Design of a minibinder against a bacterial YbhB/YbcL family protein

The target was a bacterial Raf kinase inhibitor-like protein of the YbhB/YbcL family, possibly a single domain of it.

Target sequence: MKLESDAFSANGTIPSKYTCDRQDFSPPLKWDAPPTGTQSLALIVDDPDAPMGTFVHWVLYDLPTEITNLPEAVPNDATLASGGTQGKNDFGKLGYGGPCPPSGTHRYFFKLYALDRYLELASGATKEQLEAAMNGHILAAAELIGRYSRQR

Starting binder, 94 residues: ETIFDLFDELNDRETRLVFKALSEMFADPGYDEERLKRRLRRRSRRAERVFRRILKLYRKLSPAEQKEARRRLKAMLFEFVKKNGPFNNDPDDQ

Predicted starting complex, target first:
Amino acid sequence: MKLESDAFSANGTIPSKYTCDRQDFSPPLKWDAPPTGTQSLALIVDDPDAPMGTFVHWVLYDLPTEITNLPEAVPNDATLASGGTQGKNDFGKLGYGGPCPPSGTHRYFFKLYALDRYLELASGATKEQLEAAMNGHILAAAELIGRYSRQR
Amino acid sequence: ETIFDLFDELNDRETRLVFKALSEMFADPGYDEERLKRRLRRRSRRAERVFRRILKLYRKLSPAEQKEARRRLKAMLFEFVKKNGPFNNDPDDQ
């Protein structure tokens, strides 16, 4: 299982369009087929380079297996029209919040998980709650790393 | 008063100084609190007083409350730099 974006290459620069410097909406993502037995997908985006500890930018779960991509600018709603439920990021909001590093270049880890079940968590789950629910149910994982620094 | 209300006492330059000091403190378990306070005081007595009051309130919080305070402080920092630009990397004055 591979996770990619049409907006940036692996370890490449995240365009400012997806960051606090511009429109700040989510980048497009795509992936190939998850393993047989997959019942749902989950996504976590976080920045381990943030001051004061890892900062969580996006929590998304219970994606249907028929979904093989996300368009840019996923609305910050509790649920997606295509299926899927959004959790709470470290800005305290649902859905995606973009890179805004206070200094230097930070790495942003887009982590996709194939799960053997629907989790049926309510909207607003934290990364920690999602990880607890996924424990013992992960069939595969994929990772895409983007980088960003502010040029001001 | 809460930790977060104390930032209302600061101008943008002082807010930047306090966030830099907090970031250093949380990144280094062996941080030298007195060195951070002296550095702040040289730049702004008000920034140093606010930093001390933040630490006093933070230390009274439970571990769960401290975790939530750190999350909120990170979010405030990111909103601050969104509005005011990233930190420059100038060496601190002593």

The site consisted mostly of target loops: A50 to G53, D90 to K93, C100 to S103, and the stretches bearing C20, D24, R150 and R152. Strand residues such as F55 also contributed. The starting binder met this surface with helix 2, helix 5 and the loop that follows. Nothing here was measured, and every structure and outcome is a prediction. Each trial made one change to the running best and was compared with it.

Trial 1. F78Y, in binder helix 5, was superior by the score. Phenylalanine had rested against target P51, F55, F91 and P102, and tyrosine kept the last three while trading P51 for C100. Binder F19 also reached target M52, and binder K74 gained a salt bridge to target D90 while losing a hydrogen bond to the G53 backbone. The added hydroxyl showed no hydrogen bond, so a better fit of the aromatic side chain may explain the gain. F78Y was carried forward.

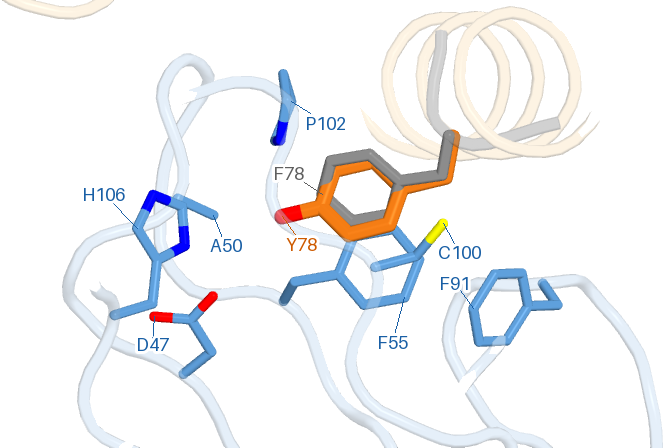
F78Y, with the old side chain in gray, the new in orange, and target residues including F55, F91, C100 and P102 in blue. Dashes in these pictures mark polar contacts in a single prediction; the description keeps to bonds found in a majority of the models.

Trial 2. N88D, in the loop after helix 5, left the score about level. Asparagine had only grazed target R152, whereas aspartate lay against S103 and hydrogen-bonded to the G104 backbone. The loss of a salt bridge between binder K82 and target D24 may have offset this. The change was not kept.

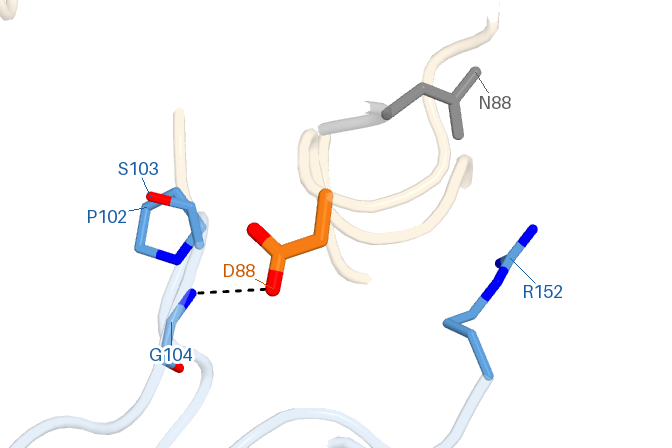
N88D near target S103, G104 and R152.

Trial 3. With P86S, in the same loop, the design scored much as before. Serine kept proline's contact with target R150 and added hydrogen bonding to the R152 backbone, while binder N88 bonded to the backbones of target G104 and R150. However, binder F19 left target M52 and binder R71 left target D90. Gains in the loop seemed to cancel against losses on the helices, and proline stayed.

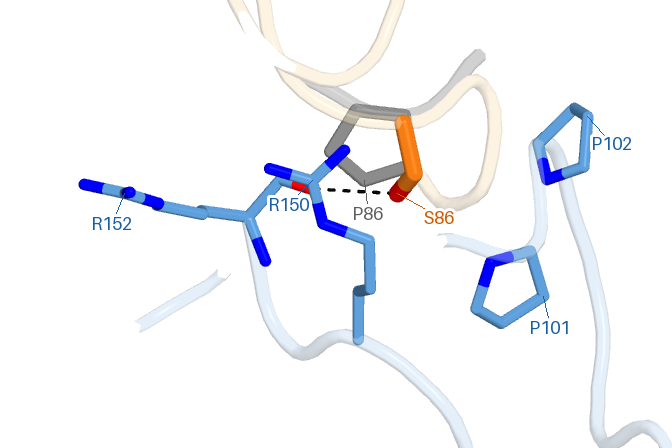
P86S beside target P102, R150 and R152.

Trial 4. A75S, in helix 5, made no real difference. Alanine had sat against target F91, while the more polar serine only brushed F55, D90 and F91 and found no hydrogen-bond partner there. Binder P86 picked up target R152, but the change was set aside.

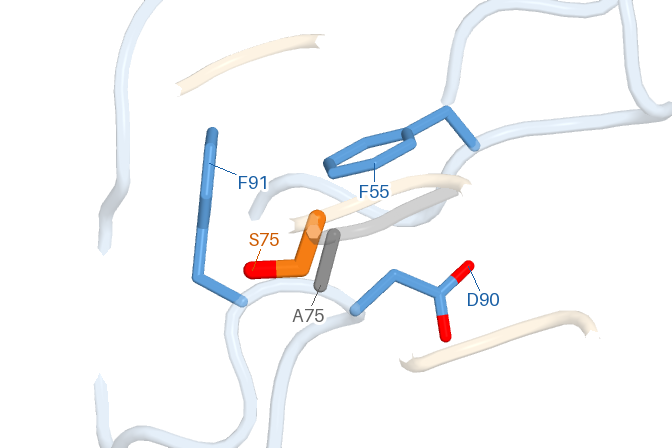
A75S facing target F55, D90 and F91.

Trial 5. L73K, also in helix 5, proved far inferior by the score. Lysine lay more fully against target M52 than leucine had, and binder K82 lost its salt bridge to target D24. Leucine's slight contact with the target suggests that it mattered mainly for the binder's own packing, where a charged side chain would be a poor replacement.

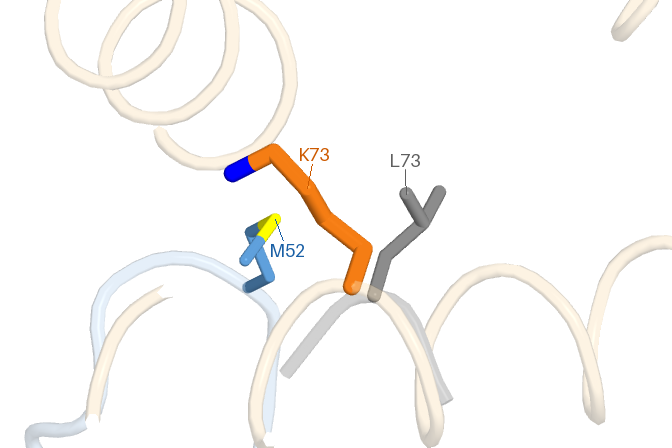
L73K next to target M52.

Trial 6. L73Y was inferior by the score. Tyrosine likewise made fuller contact with target M52, and binder P86 gained target R152, but binder F19 lost M52. Both replacements suggested that leucine's shape and nonpolar character were worth more than extra contact with the methionine. L73 was retained.

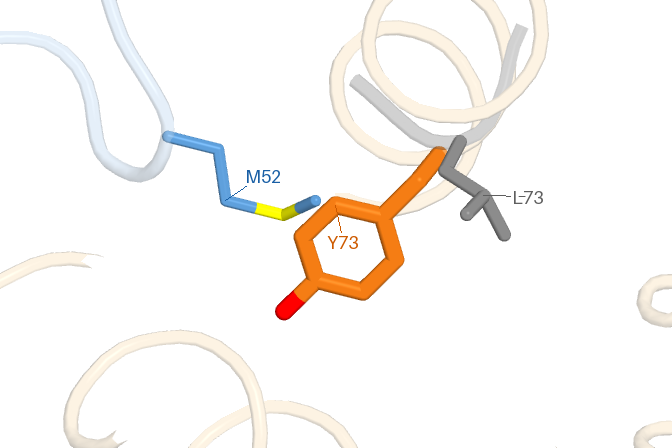
L73Y alongside target M52.

Trial 7. By the score, V81L, late in helix 5, was inferior to the running best. Leucine preserved valine's contact with target P102 and its backbone hydrogen bond to R150. Yet binder L77 came away from P102, and binder F19 from target M52. The larger side chain may have nudged the helix out of position.

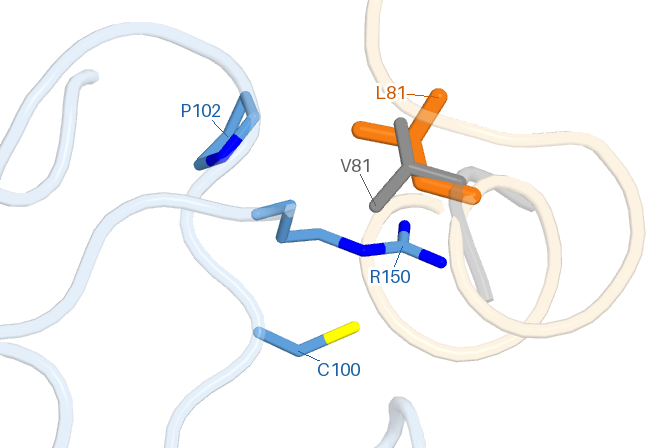
V81L among target C100, P102 and R150.

Trial 8. F19V, in helix 2, gave a design far inferior by the score. Valine made no lasting contact with the target, where phenylalanine had touched M52, and binder R71 lost its hydrogen bond to the target D90 backbone. New contacts from binder A27 and L73, to target P51 and M52 respectively, did not compensate. Since F19 had left M52 harmlessly in trial 3, the ring probably also supported the binder's fold.

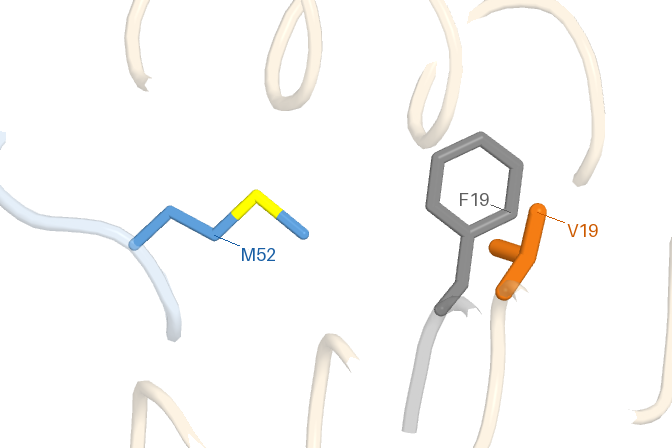
F19V opposite target M52.

Trial 9. V81I also came out inferior by the score. Isoleucine kept valine's interactions with target P102 and R150 and reached C100 as well, while binder F19 again lost target M52. Restoring valine's branching near the backbone did not rescue a larger residue, so size seemed to be the limit. V81 stayed.

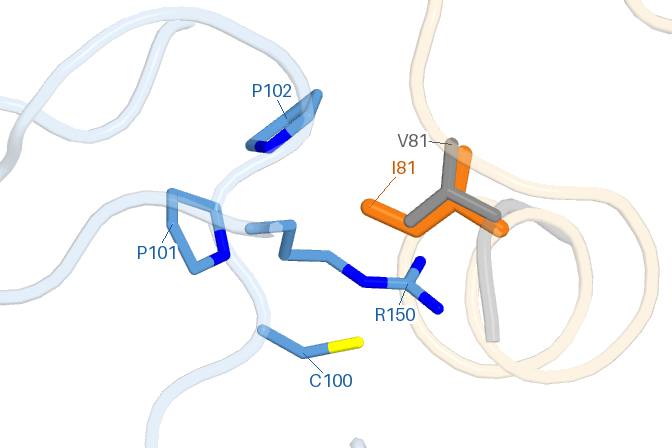
V81I with target C100, P101, P102 and R150.

Trial 10. G85L, in the loop after helix 5, was inferior by the score, and by a wide margin. Glycine had scarcely met target R150, and leucine settled against R152. The contacts did not explain the drop. Glycine can adopt backbone angles unfavorable for other residues, and the loop may have needed that freedom.

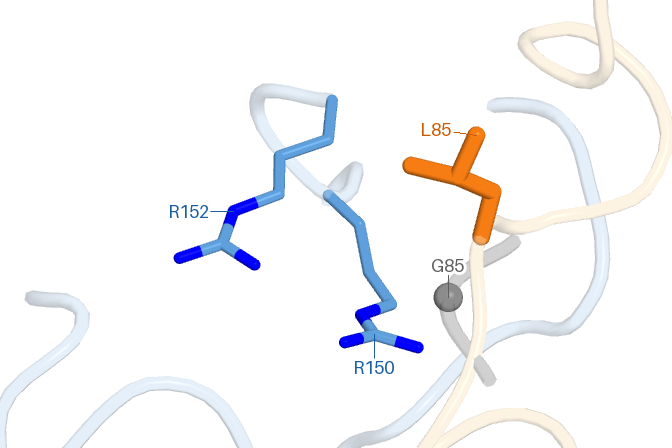
G85L near target R150 and R152.

Trial 11. N88Q scored on a par with the running best. Glutamine gave up asparagine's faint touch on target R152 and found no stable partner, while binder L77 gained target M52. Together with N88D, this suggested a tolerant position. Asparagine remained.

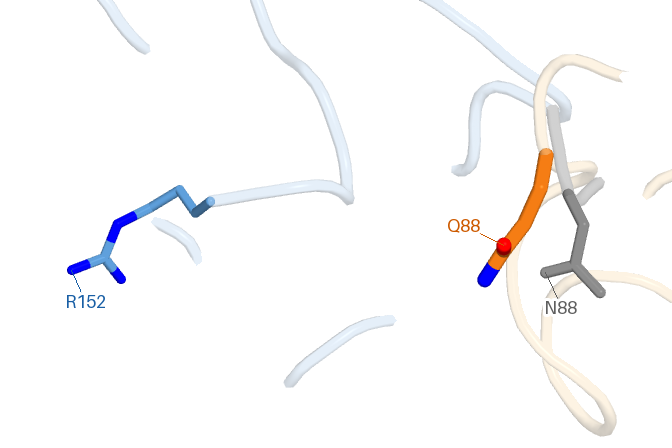
N88Q and target R152.

Trial 12. K74Q, in helix 5, was far superior by the score. Lysine had lain against target M52 and F55, hydrogen-bonded to the T54 backbone and paired with D90. Glutamine gave up those polar links, extended its packing to A50 and P51, and hydrogen-bonded to the backbones of M52 and G53. Binder A27 gained a backbone hydrogen bond to target P51, binder R70 met target M52, and binder A75 met target F55, although binder F19 lost M52. A shorter, neutral amide plausibly suited this largely nonpolar loop, satisfying its backbone without burying a charge. K74Q joined F78Y in the running best.

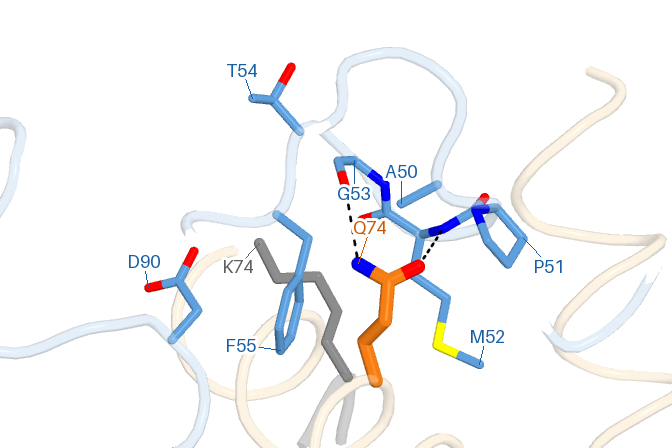
K74Q with target A50 to F55 and D90.

Trial 13. L77V, in helix 5, left the score essentially unchanged. Both side chains rested on target P102, and binder Y78 gained a hydrogen bond to target D47. Either aliphatic residue apparently covered the proline adequately, and leucine was kept.

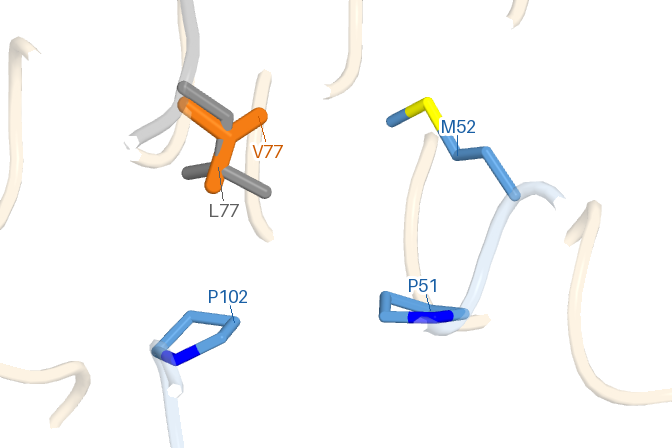
L77V near target P51, M52 and P102.

Trial 14. K82R, toward the end of helix 5, was neither superior nor inferior by the score. Arginine lay against target C20 just as lysine had, consistent with two long, positive side chains doing the same job. It was not adopted.

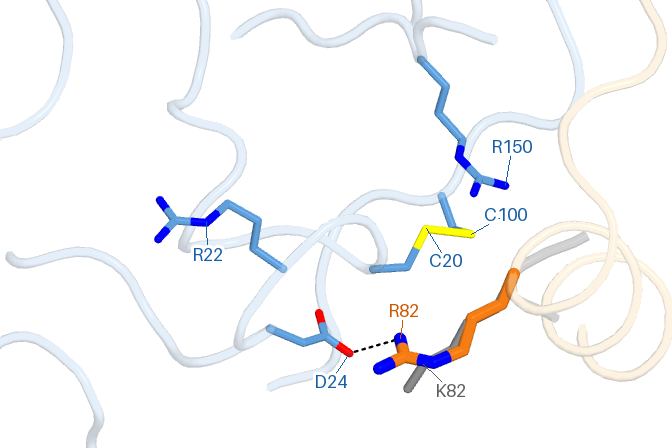
K82R beside target C20, R22 and D24.

Trial 15. For E79D, in helix 5, the score held about steady. Glutamate had only skimmed target K93, and the shorter aspartate made no consistent contact. The nearby opposite charge seemed to matter little, and glutamate stayed.

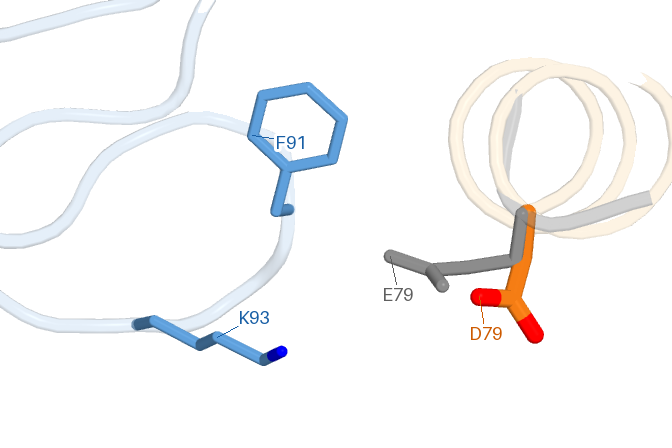
E79D near target F91 and K93.

Trial 16. Y78W roughly tied with the running best. Tryptophan kept tyrosine's contacts with target F55, F91 and P102 and added A50 and P51, but binder Q74 lost P51. The larger ring appeared to fit, partly by taking over its neighbor's contact. Tyrosine was retained.

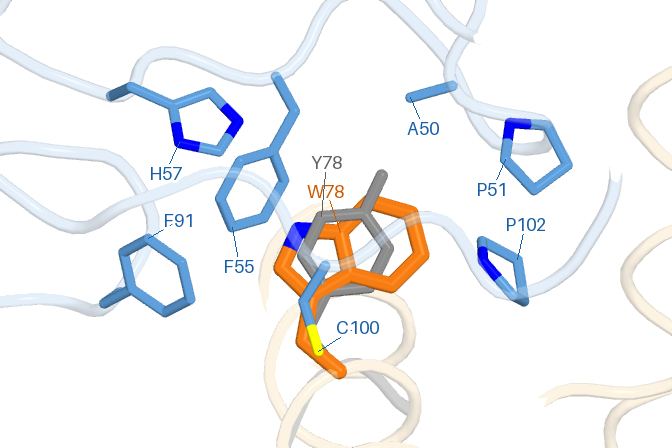
Y78W among target A50, P51, F55, F91 and P102.

Trial 17. K67R, in helix 5, brought no appreciable shift in the score. Lysine's salt bridge to target E128 disappeared, and arginine formed no steady replacement. This peripheral charge pair therefore looked dispensable, though the change was not kept.

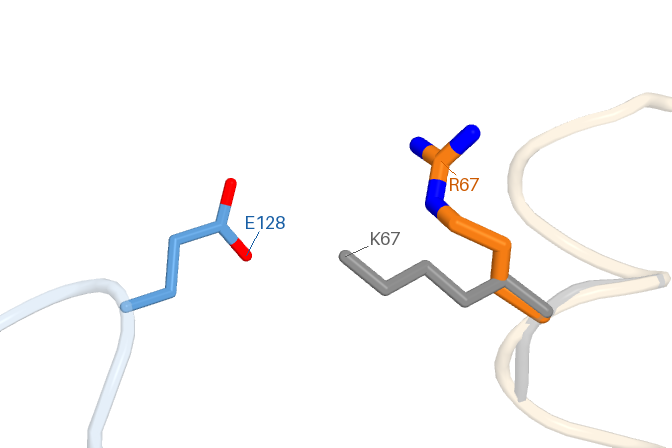
K67R and target E128.

Trial 18. N89L, in the loop after helix 5, scored about the same. Asparagine had rested on target R152, whereas leucine held no regular contact with the target. That contact seemed to contribute little, and the running best stood.

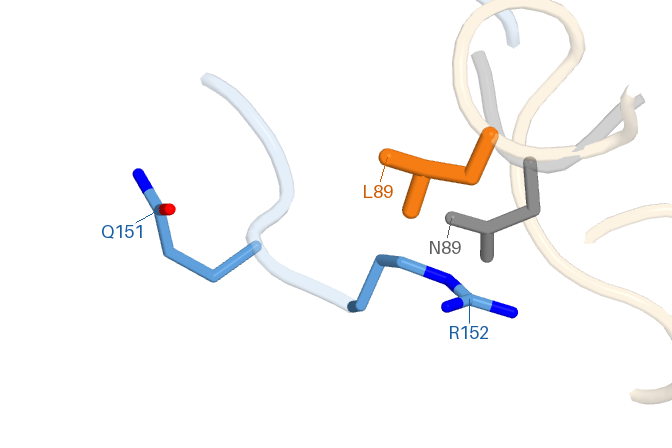
N89L near target Q151 and R152.

The best design overall came from trial 12 and carried F78Y+K74Q. It was far superior to the start by the score, and its interface was predicted with confidence.

Final binder: ETIFDLFDELNDRETRLVFKALSEMFADPGYDEERLKRRLRRRSRRAERVFRRILKLYRKLSPAEQKEARRRLQAMLYEFVKKNGPFNNDPDDQ

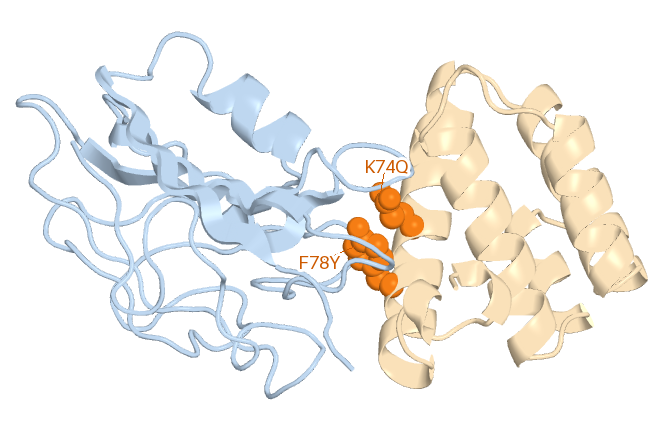
The final complex, with the target in pale blue, the binder in pale orange and the side chains changed from the start as orange spheres.

The predictions favored a binder whose helix covers the nonpolar surface formed by target P51, M52, F55, F91 and P102. Binder positions 74 and 78 were central. At 74 they favored neutral glutamine, able to pack against the target's A50 to G53 loop and hydrogen-bond to its backbone. At 78 they favored a large aromatic, with tyrosine ahead of phenylalanine and tryptophan about equal to tyrosine. Against target P102, leucine or valine served at binder position 77, while 81 did best with compact valine. In the final model, binder S23, F26 and A27 flanked target P51 and M52, and binder F87 held target P102, but these positions were not varied.

The predictions argued against enlarging binder V81, shrinking F19, putting lysine or tyrosine at 73, or replacing G85 with a bulky residue. The changes tried at binder positions 67, 75, 79, 82, 86, 88 and 89 had little effect. Extra contacts alone were a poor guide, and the predictions favored a close fit at the center with the binder's likely supporting residues left intact.